# Fitting an antibody to a bacterial heme-binding protein

The surface covered by the starting antibody joins one face of a charged helix to the proline-rich loop that follows it. It belongs to a bacterial heme-binding protein, and the binder is an Fv, a pair of heavy-chain and light-chain variable domains. Every structure and effect on binding described here comes from computational prediction, not laboratory testing.

Target sequence: MLELHSLGLEEAMQAIAAGEAAAARLGLPMAFAVADVSAELIAATRMDGGHPRLLRHSIRKAYTSATMCRNTLWFRRDLEDRLGNLEQWGDPELTTLPGGLVVRSDRGFVGAVGASGGGDKDEEVAHIMVRAMGFEPLIDPRGPAGPES

Starting design: VH: DVQLQESGPSLVKPSQTLSLTCSVTGDSKTRAYKSWIRKFPGNRLEYMGFVDSQDDTYYNPSLKSRISITRDTSKNQYYLDLNSVTTEDTATYYCANYQLGYWGQGTLVTVSA VL: DIVLTQSPATLSVTPGNSVSLSCRASQSISSFLHWYQQKSHESPRLLIKYASELNSGIPSRFSGSGSGTDFTLSINSVETEDFGMYFCQQFYDFPLTFGGGTKLEIK

The predicted pose of the binder on its target:
Amino acid sequence: MLELHSLGLEEAMQAIAAGEAAAARLGLPMAFAVADVSAELIAATRMDGGHPRLLRHSIRKAYTSATMCRNTLWFRRDLEDRLGNLEQWGDPELTTLPGGLVVRSDRGFVGAVGASGGGDKDEEVAHIMVRAMGFEPLIDPRGPAGPES
Amino acid sequence: DVQLQESGPSLVKPSQTLSLTCSVTGDSKTRAYKSWIRKFPGNRLEYMGFVDSQDDTYYNPSLKSRISITRDTSKNQYYLDLNSVTTEDTATYYCANYQLGYWGQGTLVTVSA
Amino acid sequence: DIVLTQSPATLSVTPGNSVSLSCRASQSISSFLHWYQQKSHESPRLLIKYASELNSGIPSRFSGSGSGTDFTLSINSVETEDFGMYFCQQFYDFPLTFGGGTKLEIK
Repeated sequence: MLELHSLGLEEAMQAIAAGEAAAARLGLPMAFAVADVSAELIAATRMDGGHPRLLRHSIRKAYTSATMCRNTLWFRRDLEDRLGNLEQWGDPELTTLPGGLVVRSDRGFVGAVGASGGGDKDEEVAHIMVRAMGFEPLIDPRGPAGPES
Repeated sequence: DVQLQESGPSLVKPSQTLSLTCSVTGDSKTRAYKSWIRKFPGNRLEYMGFVDSQDDTYYNPSLKSRISITRDTSKNQYYLDLNSVTTEDTATYYCANYQLGYWGQGTLVTVSA
Repeated sequence: DIVLTQSPATLSVTPGNSVSLSCRASQSISSFLHWYQQKSHESPRLLIKYASELNSGIPSRFSGSGSGTDFTLSINSVETEDFGMYFCQQFYDFPLTFGGGTKLEIK
């Protein structure tokens, strides 16, 4: 018997509301997405004035982070280092664009968020979304230098 | 309230292993991630590493194979071992949560012959 | 490693005046920077999160600004309890790193 812990609609709406408030403070029309532990979309929104591609990008960022159990920025680094190229994974929904963040709890992985339309601010807004759900955004400890055992 | 308390010897001889304990009490909302940081004479701070909720460890490359961070979840304690110390390892040692929002009081460890 | 350079190393101020402390990163770290205060014989105290977010319980005379490589901690109308060391710390990439500190002292 398998027991899974996942983000739900309540967490997703909290994250999206925080992302929209942050985007409003930045003066940028953005889009947001939240995926569950199985990488299935829970909710996604696009602010008025945001290009339709932003919604699709946010959905792909949340999907990628949930599927790969890592931030999209970390996925890009891992591809460059050891996971091959994106085409080898055979999944056209995967993306390496920054702004996708994995969400983890004390029970492990529970889902992911995605934010688009902020350029350099996508990562910051995604951090705000994760914190709004009551979770801590994580830094990939395997960064440029990586931990050594 | 979350409280972190460092304990261990205040004096260690060169070439020995420095061993410290961090005891955590209070709210578990701070996650299972705990970090070790040290402050050298002259006010330089160095992040040493952390242990995550899966017992994976992440160490500052500057410390390489000298450092070991472990935990005992039944006691809610986190441990630092630093091998082959020299006088350059004299510092005040702190434990903290991962985002460094909650710090212990610190314990001064002097490495001297 | 990402290097954080704080300036000035020491800042002398008369209570009641305002000051600004600088932190410069060796590469862009977005807004992923915290500010800490450490008084004599105390542990570091988190003041500012994410470059500009005031931590709970911190007086409103403290504020932070900046993004990218240049960051500023400002203290309006410095009070006598504000003297001590101030550190910036980045959490953009591992390992986490700290600036060298600015000592705020009475003029």

Numbering is sequential along each chain. Each trial modifies the running best and is compared with it.

## The helix face and the loop prolines

What does heavy-chain R31N + Y58M together with light-chain Y50F do? Heavy-chain R31 has no steady contact, and Y58 rests against target P141 and P147. Light-chain Y50 hydrogen-bonds to target H127 and lies against H127 and R131. Predicted binding is reduced, and the variant cannot be placed reliably. Losing a hydroxyl or an aromatic ring could matter, but the substitutions cannot be judged separately.

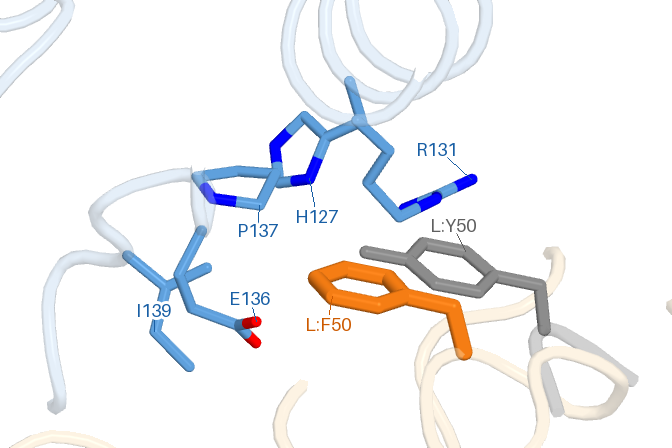
Light-chain Y50F near target H127 and R131, with the old side chain gray, the new one orange and target residues blue. In every panel, a dashed line is a polar contact in that particular model; a bond that most other predictions lack is treated as absent in the text.

How does light-chain F32H fare? The phenylalanine lies against target E123, E124 and H127. The substitution is predicted to be very damaging, leaving no trustworthy pose. Histidine keeps a ring but is smaller and more polar, so it probably covers this helix face less well.

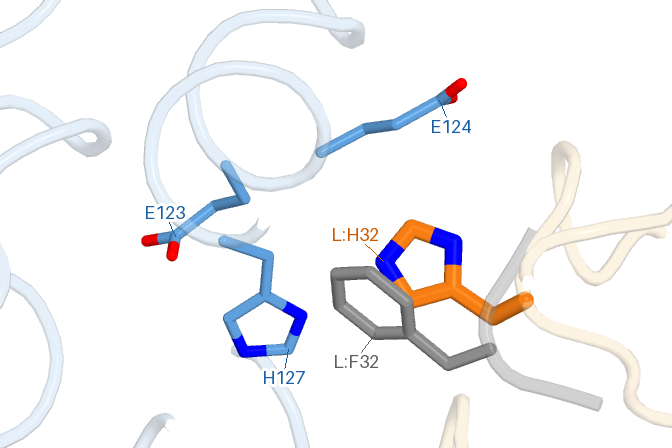
Light-chain F32H beside target E123, E124 and H127.

What about light-chain Y50W alone, at the tyrosine touching target H127 and R131? This variant underperforms in silico, and its position on the target is uncertain. Like phenylalanine, tryptophan lacks the hydroxyl that can bond to H127, and its bulk may also fit poorly.

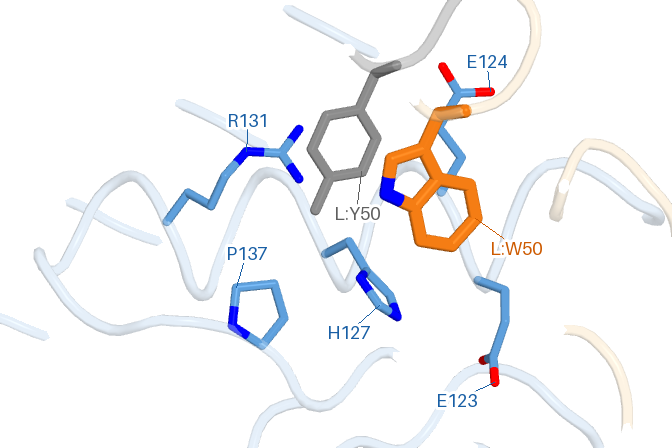
Light-chain Y50W with target H127, R131 and their neighbors.

How does heavy-chain Y58R affect the contact with target P141 and P147? It is predicted to be harmful, and no dependable pose emerges. Aromatic faces stack well on proline rings, which may be what both arginine and the earlier methionine lack.

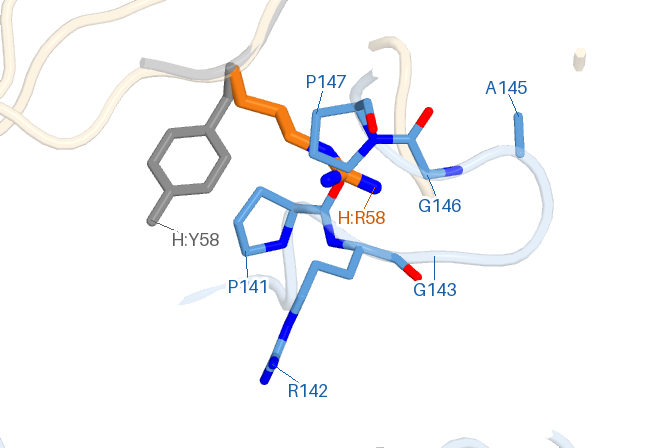
Heavy-chain Y58R, overlaid on the earlier design's pose, near target P141 and P147.

What follows from light-chain E53S, where the glutamate forms a salt bridge with target R131? Predicted binding is sharply reduced, and the model cannot settle on a placement. Serine is short and neutral, so it presumably leaves R131 without a partner, close to the like charge of light-chain K49.

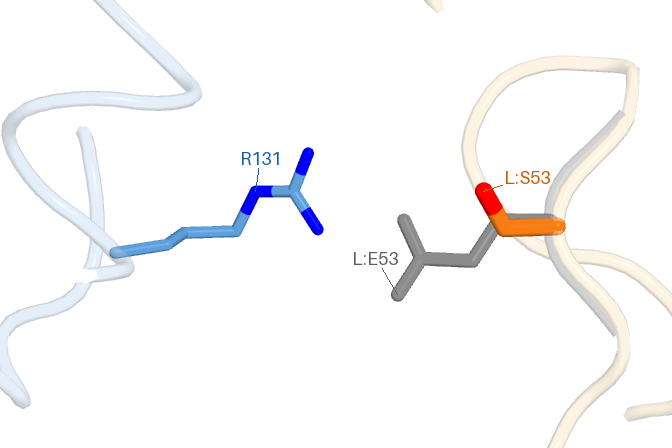
Light-chain E53S, overlaid on the earlier design's pose, opposite target R131.

## The CDR loops around the target's long loop

Does heavy-chain K29R make a difference? This CDR-H1 lysine has no steady contact with the target. The substitution is predicted to be advantageous and is carried forward into the running best. The arginine has no steady contact either, so the contacts do not explain the gain.

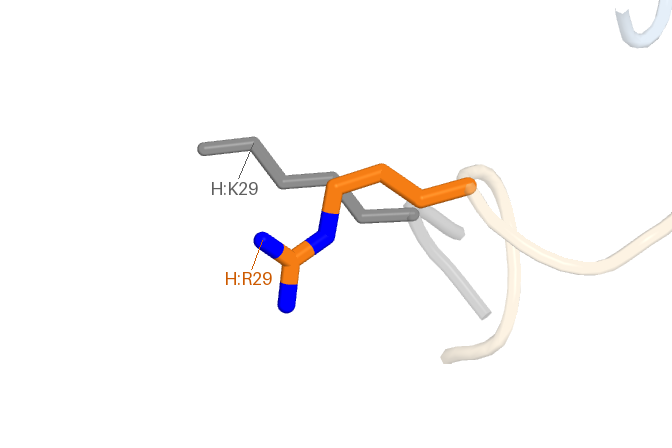
Heavy-chain K29R, with no target residue close enough to draw.

What comes of heavy-chain S28T + Y59N + Q99F? S28 grazes target D106, and Y59 has no consistent partner. Q99 leans on target E136 and hydrogen-bonds to the backbone of P137. The combination underperforms badly in silico and yields no reliable pose. Phenylalanine cannot make glutamine's side-chain hydrogen bond, a plausible cause, though the other substitutions may contribute.

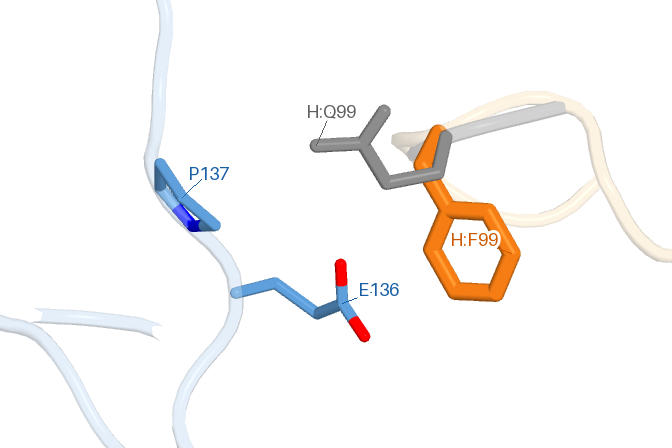
Heavy-chain Q99F, overlaid on the earlier design's pose, beside target E136 and P137.

How does heavy-chain Y98W with light-chain S31N + F32S perform? Heavy-chain Y98 touches target L138 and hydrogen-bonds to the backbone of I139. Light-chain S31 bonds to target E124, while F32 covers the helix. The set is predicted to be very harmful, with no credible placement. Losing F32 fits the histidine result, but this trial disturbs both helix and loop contacts and isolates neither.

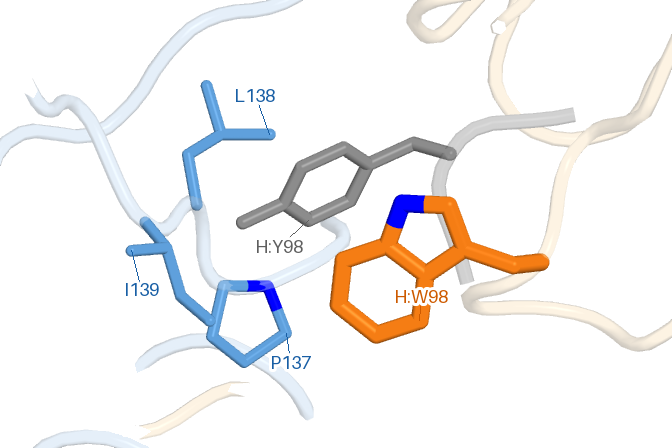
Heavy-chain Y98W, overlaid on the earlier design's pose, near target P137, L138 and I139.

And heavy-chain Y98G with light-chain Y92R + F94M? Heavy-chain Y98 again starts against target L138 and I139. Light-chain Y92 only brushes target L73, R77 and I139, and F94 rests on P141. Predicted binding is improved, and all three substitutions join the running best.

The backbone of heavy-chain G98 now hydrogen-bonds to target E136. Light-chain M94 contacts I139, and R92 pairs with E123, though it also approaches the positive R77. Heavy-chain T30 gains contacts with target G134 and F135, while R31 loses a salt bridge to D106 that the previous running best had. Removing the tyrosine may let the target loop sit closer, but no substitution can be credited alone.

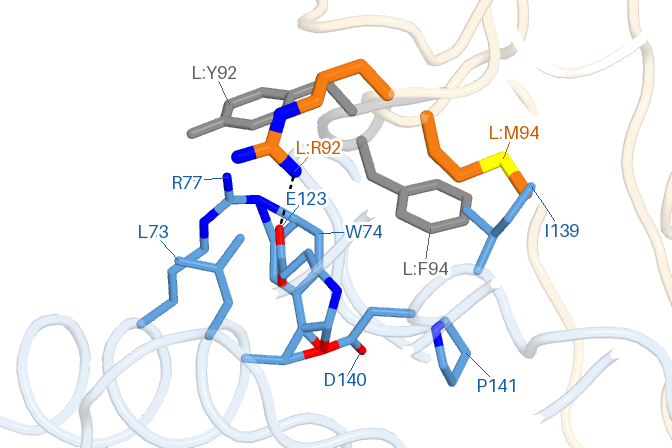
Light-chain Y92R + F94M near target R77, E123, I139 and P141.

What does the reversion light-chain R92Y show? The arginine sits between attraction to target E123 and repulsion from R77. Predicted binding is essentially unchanged, and the running best keeps R92. The tyrosine makes no steady contact, heavy-chain Y33 gains a bond to the backbone of target P137, and light-chain S31 loses its bond to E124. The previous gain therefore probably rests on heavy-chain Y98G, light-chain F94M or both.

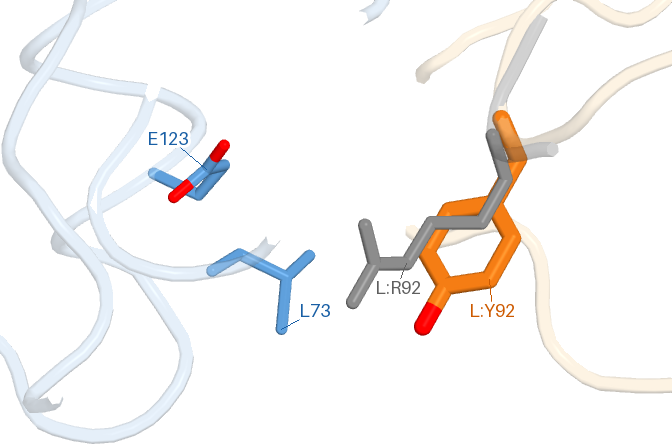
Light-chain R92Y near target L73 and E123.

## The first CDR of each chain

How does light-chain F32N fare against target E123, E124 and H127, which the phenylalanine covers? It is predicted to be highly damaging, and the pose becomes uncertain. Asparagine could offer hydrogen bonds, but this patch seems to need a broad nonpolar face despite its charges.

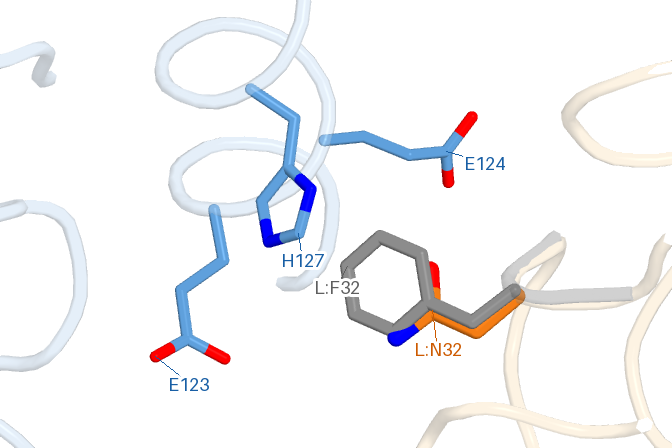
Light-chain F32N, overlaid on the earlier design's pose, beside target E123, E124 and H127.

What is the effect of heavy-chain Y33Q, where the tyrosine rests on target L138? The variant strongly outperforms the running best in silico and replaces it. Glutamine keeps the L138 contact, adds I139 and hydrogen-bonds to the I139 backbone. Heavy-chain S28 gains a backbone bond with target D106, and R29 reaches M133 and G134 as T30 lets go of G134 and F135. A slimmer, flexible side chain probably satisfies the exposed target backbone while letting CDR-H1 settle differently.

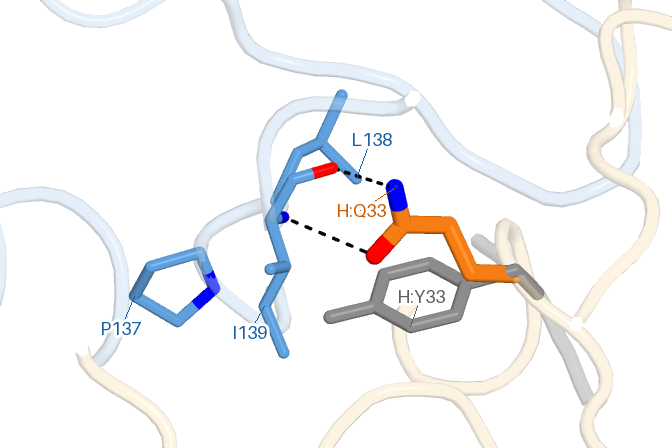
Heavy-chain Y33Q with target P137, L138 and I139.

How does light-chain F32N behave in this new setting, where the phenylalanine touches target E124 and H127? Predicted binding is again greatly reduced. This time there is a pose to inspect, and the asparagine merely grazes E123. Light-chain S30 loses E124, heavy-chain T30 loses E136, and heavy-chain Q99 loses I139, although heavy-chain F50 picks up I139. The ring appears to steady the interface beyond its own contacts.

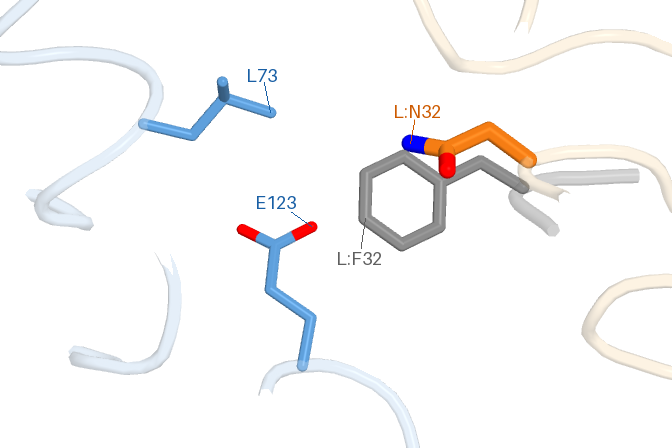
Light-chain F32N, with the old binder overlaid on the new pose, near target L73 and E123.

## The target's strand and the flanking loops

What does heavy-chain R29K + A32V + Q99Y bring? R29 touches target G134 and F135 and bonds to the backbones of M133 and E136. A32 sits against target R104 and S105. Q99 contacts target E136 and I139, with hydrogen bonds to E136 and the P137 backbone. The combination is predicted to be very harmful.

Heavy-chain K29 keeps most of the arginine's contacts but loses the E136 bond, and V32 adds L138. Y99 spreads over target H127 and P137 to I139 and bonds to the L138 backbone, but gives up E136. Heavy-chain K34 loses its salt bridge to D106, and light-chain S30 and S31 lose contacts with E124. The added bulk may displace these polar links, though no single substitution can be blamed.

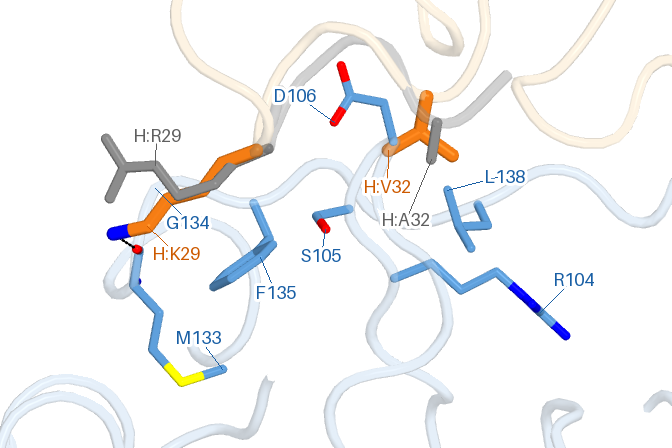
Heavy-chain R29K + A32V near target R104 to D106, M133 to F135, and L138.

Does heavy-chain T57K matter, at a threonine that only skims target P141? It is predicted to be tolerated, with no clear gain, and is not carried forward. The lysine likewise skims P141, suggesting a peripheral position. Heavy-chain D56 gains a salt bridge with target R104 and P61 reaches P144, without shifting the outcome.

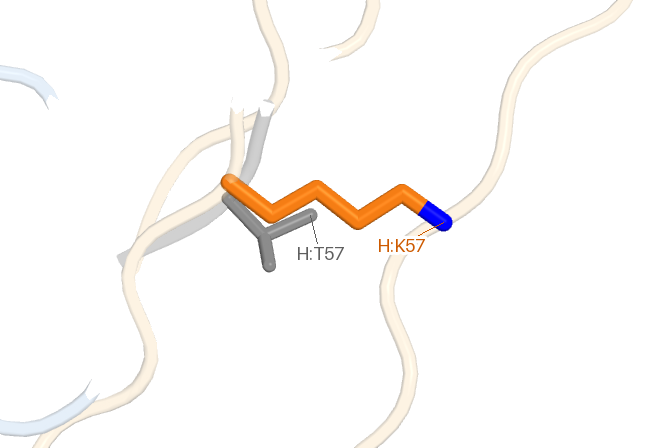
Heavy-chain T57K, with no target residue close enough to draw.

## What this target wants

The overall best design carries heavy-chain K29R + Y33Q + Y98G and light-chain Y92R + F94M. Its predicted binding is greatly improved over the start, and its interface is modelled with confidence.

Final design: VH: DVQLQESGPSLVKPSQTLSLTCSVTGDSRTRAQKSWIRKFPGNRLEYMGFVDSQDDTYYNPSLKSRISITRDTSKNQYYLDLNSVTTEDTATYYCANGQLGYWGQGTLVTVSA VL: DIVLTQSPATLSVTPGNSVSLSCRASQSISSFLHWYQQKSHESPRLLIKYASELNSGIPSRFSGSGSGTDFTLSINSVETEDFGMYFCQQFRDMPLTFGGGTKLEIK

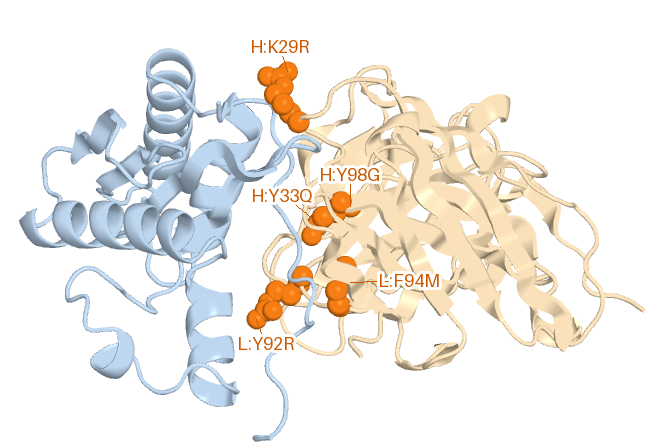
The final complex, with the target pale blue, the binder pale orange and side chains that differ from the start as orange spheres.

On the target helix, the predictions favor light-chain F32 as a nonpolar ring against E124 and H127, Y50 as a hydroxyl-bearing ring at H127, and E53 as an acidic partner for R131.

Along the target loop, they favor a slim hydrogen-bonding side chain, heavy-chain Q33, at the I139 backbone, and an aromatic heavy-chain Y58 on P141. Heavy-chain R29 is preferred to lysine and ends up against M133 to E136. Heavy-chain G98 and Q99 bond to E136 and light-chain M94 touches I139, although none was tested alone. The model also pairs heavy-chain R31 and K34 with target D106, and heavy-chain D52 with R104.

The predictions argue against smaller polar residues at light-chain 32, tryptophan at light-chain 50, and loss of the acid at light-chain 53 or the ring at heavy-chain 58. More tentatively, they disfavor aromatics at heavy-chain 99. Light-chain 92 and heavy-chain 57 accept the alternatives tried with little predicted effect.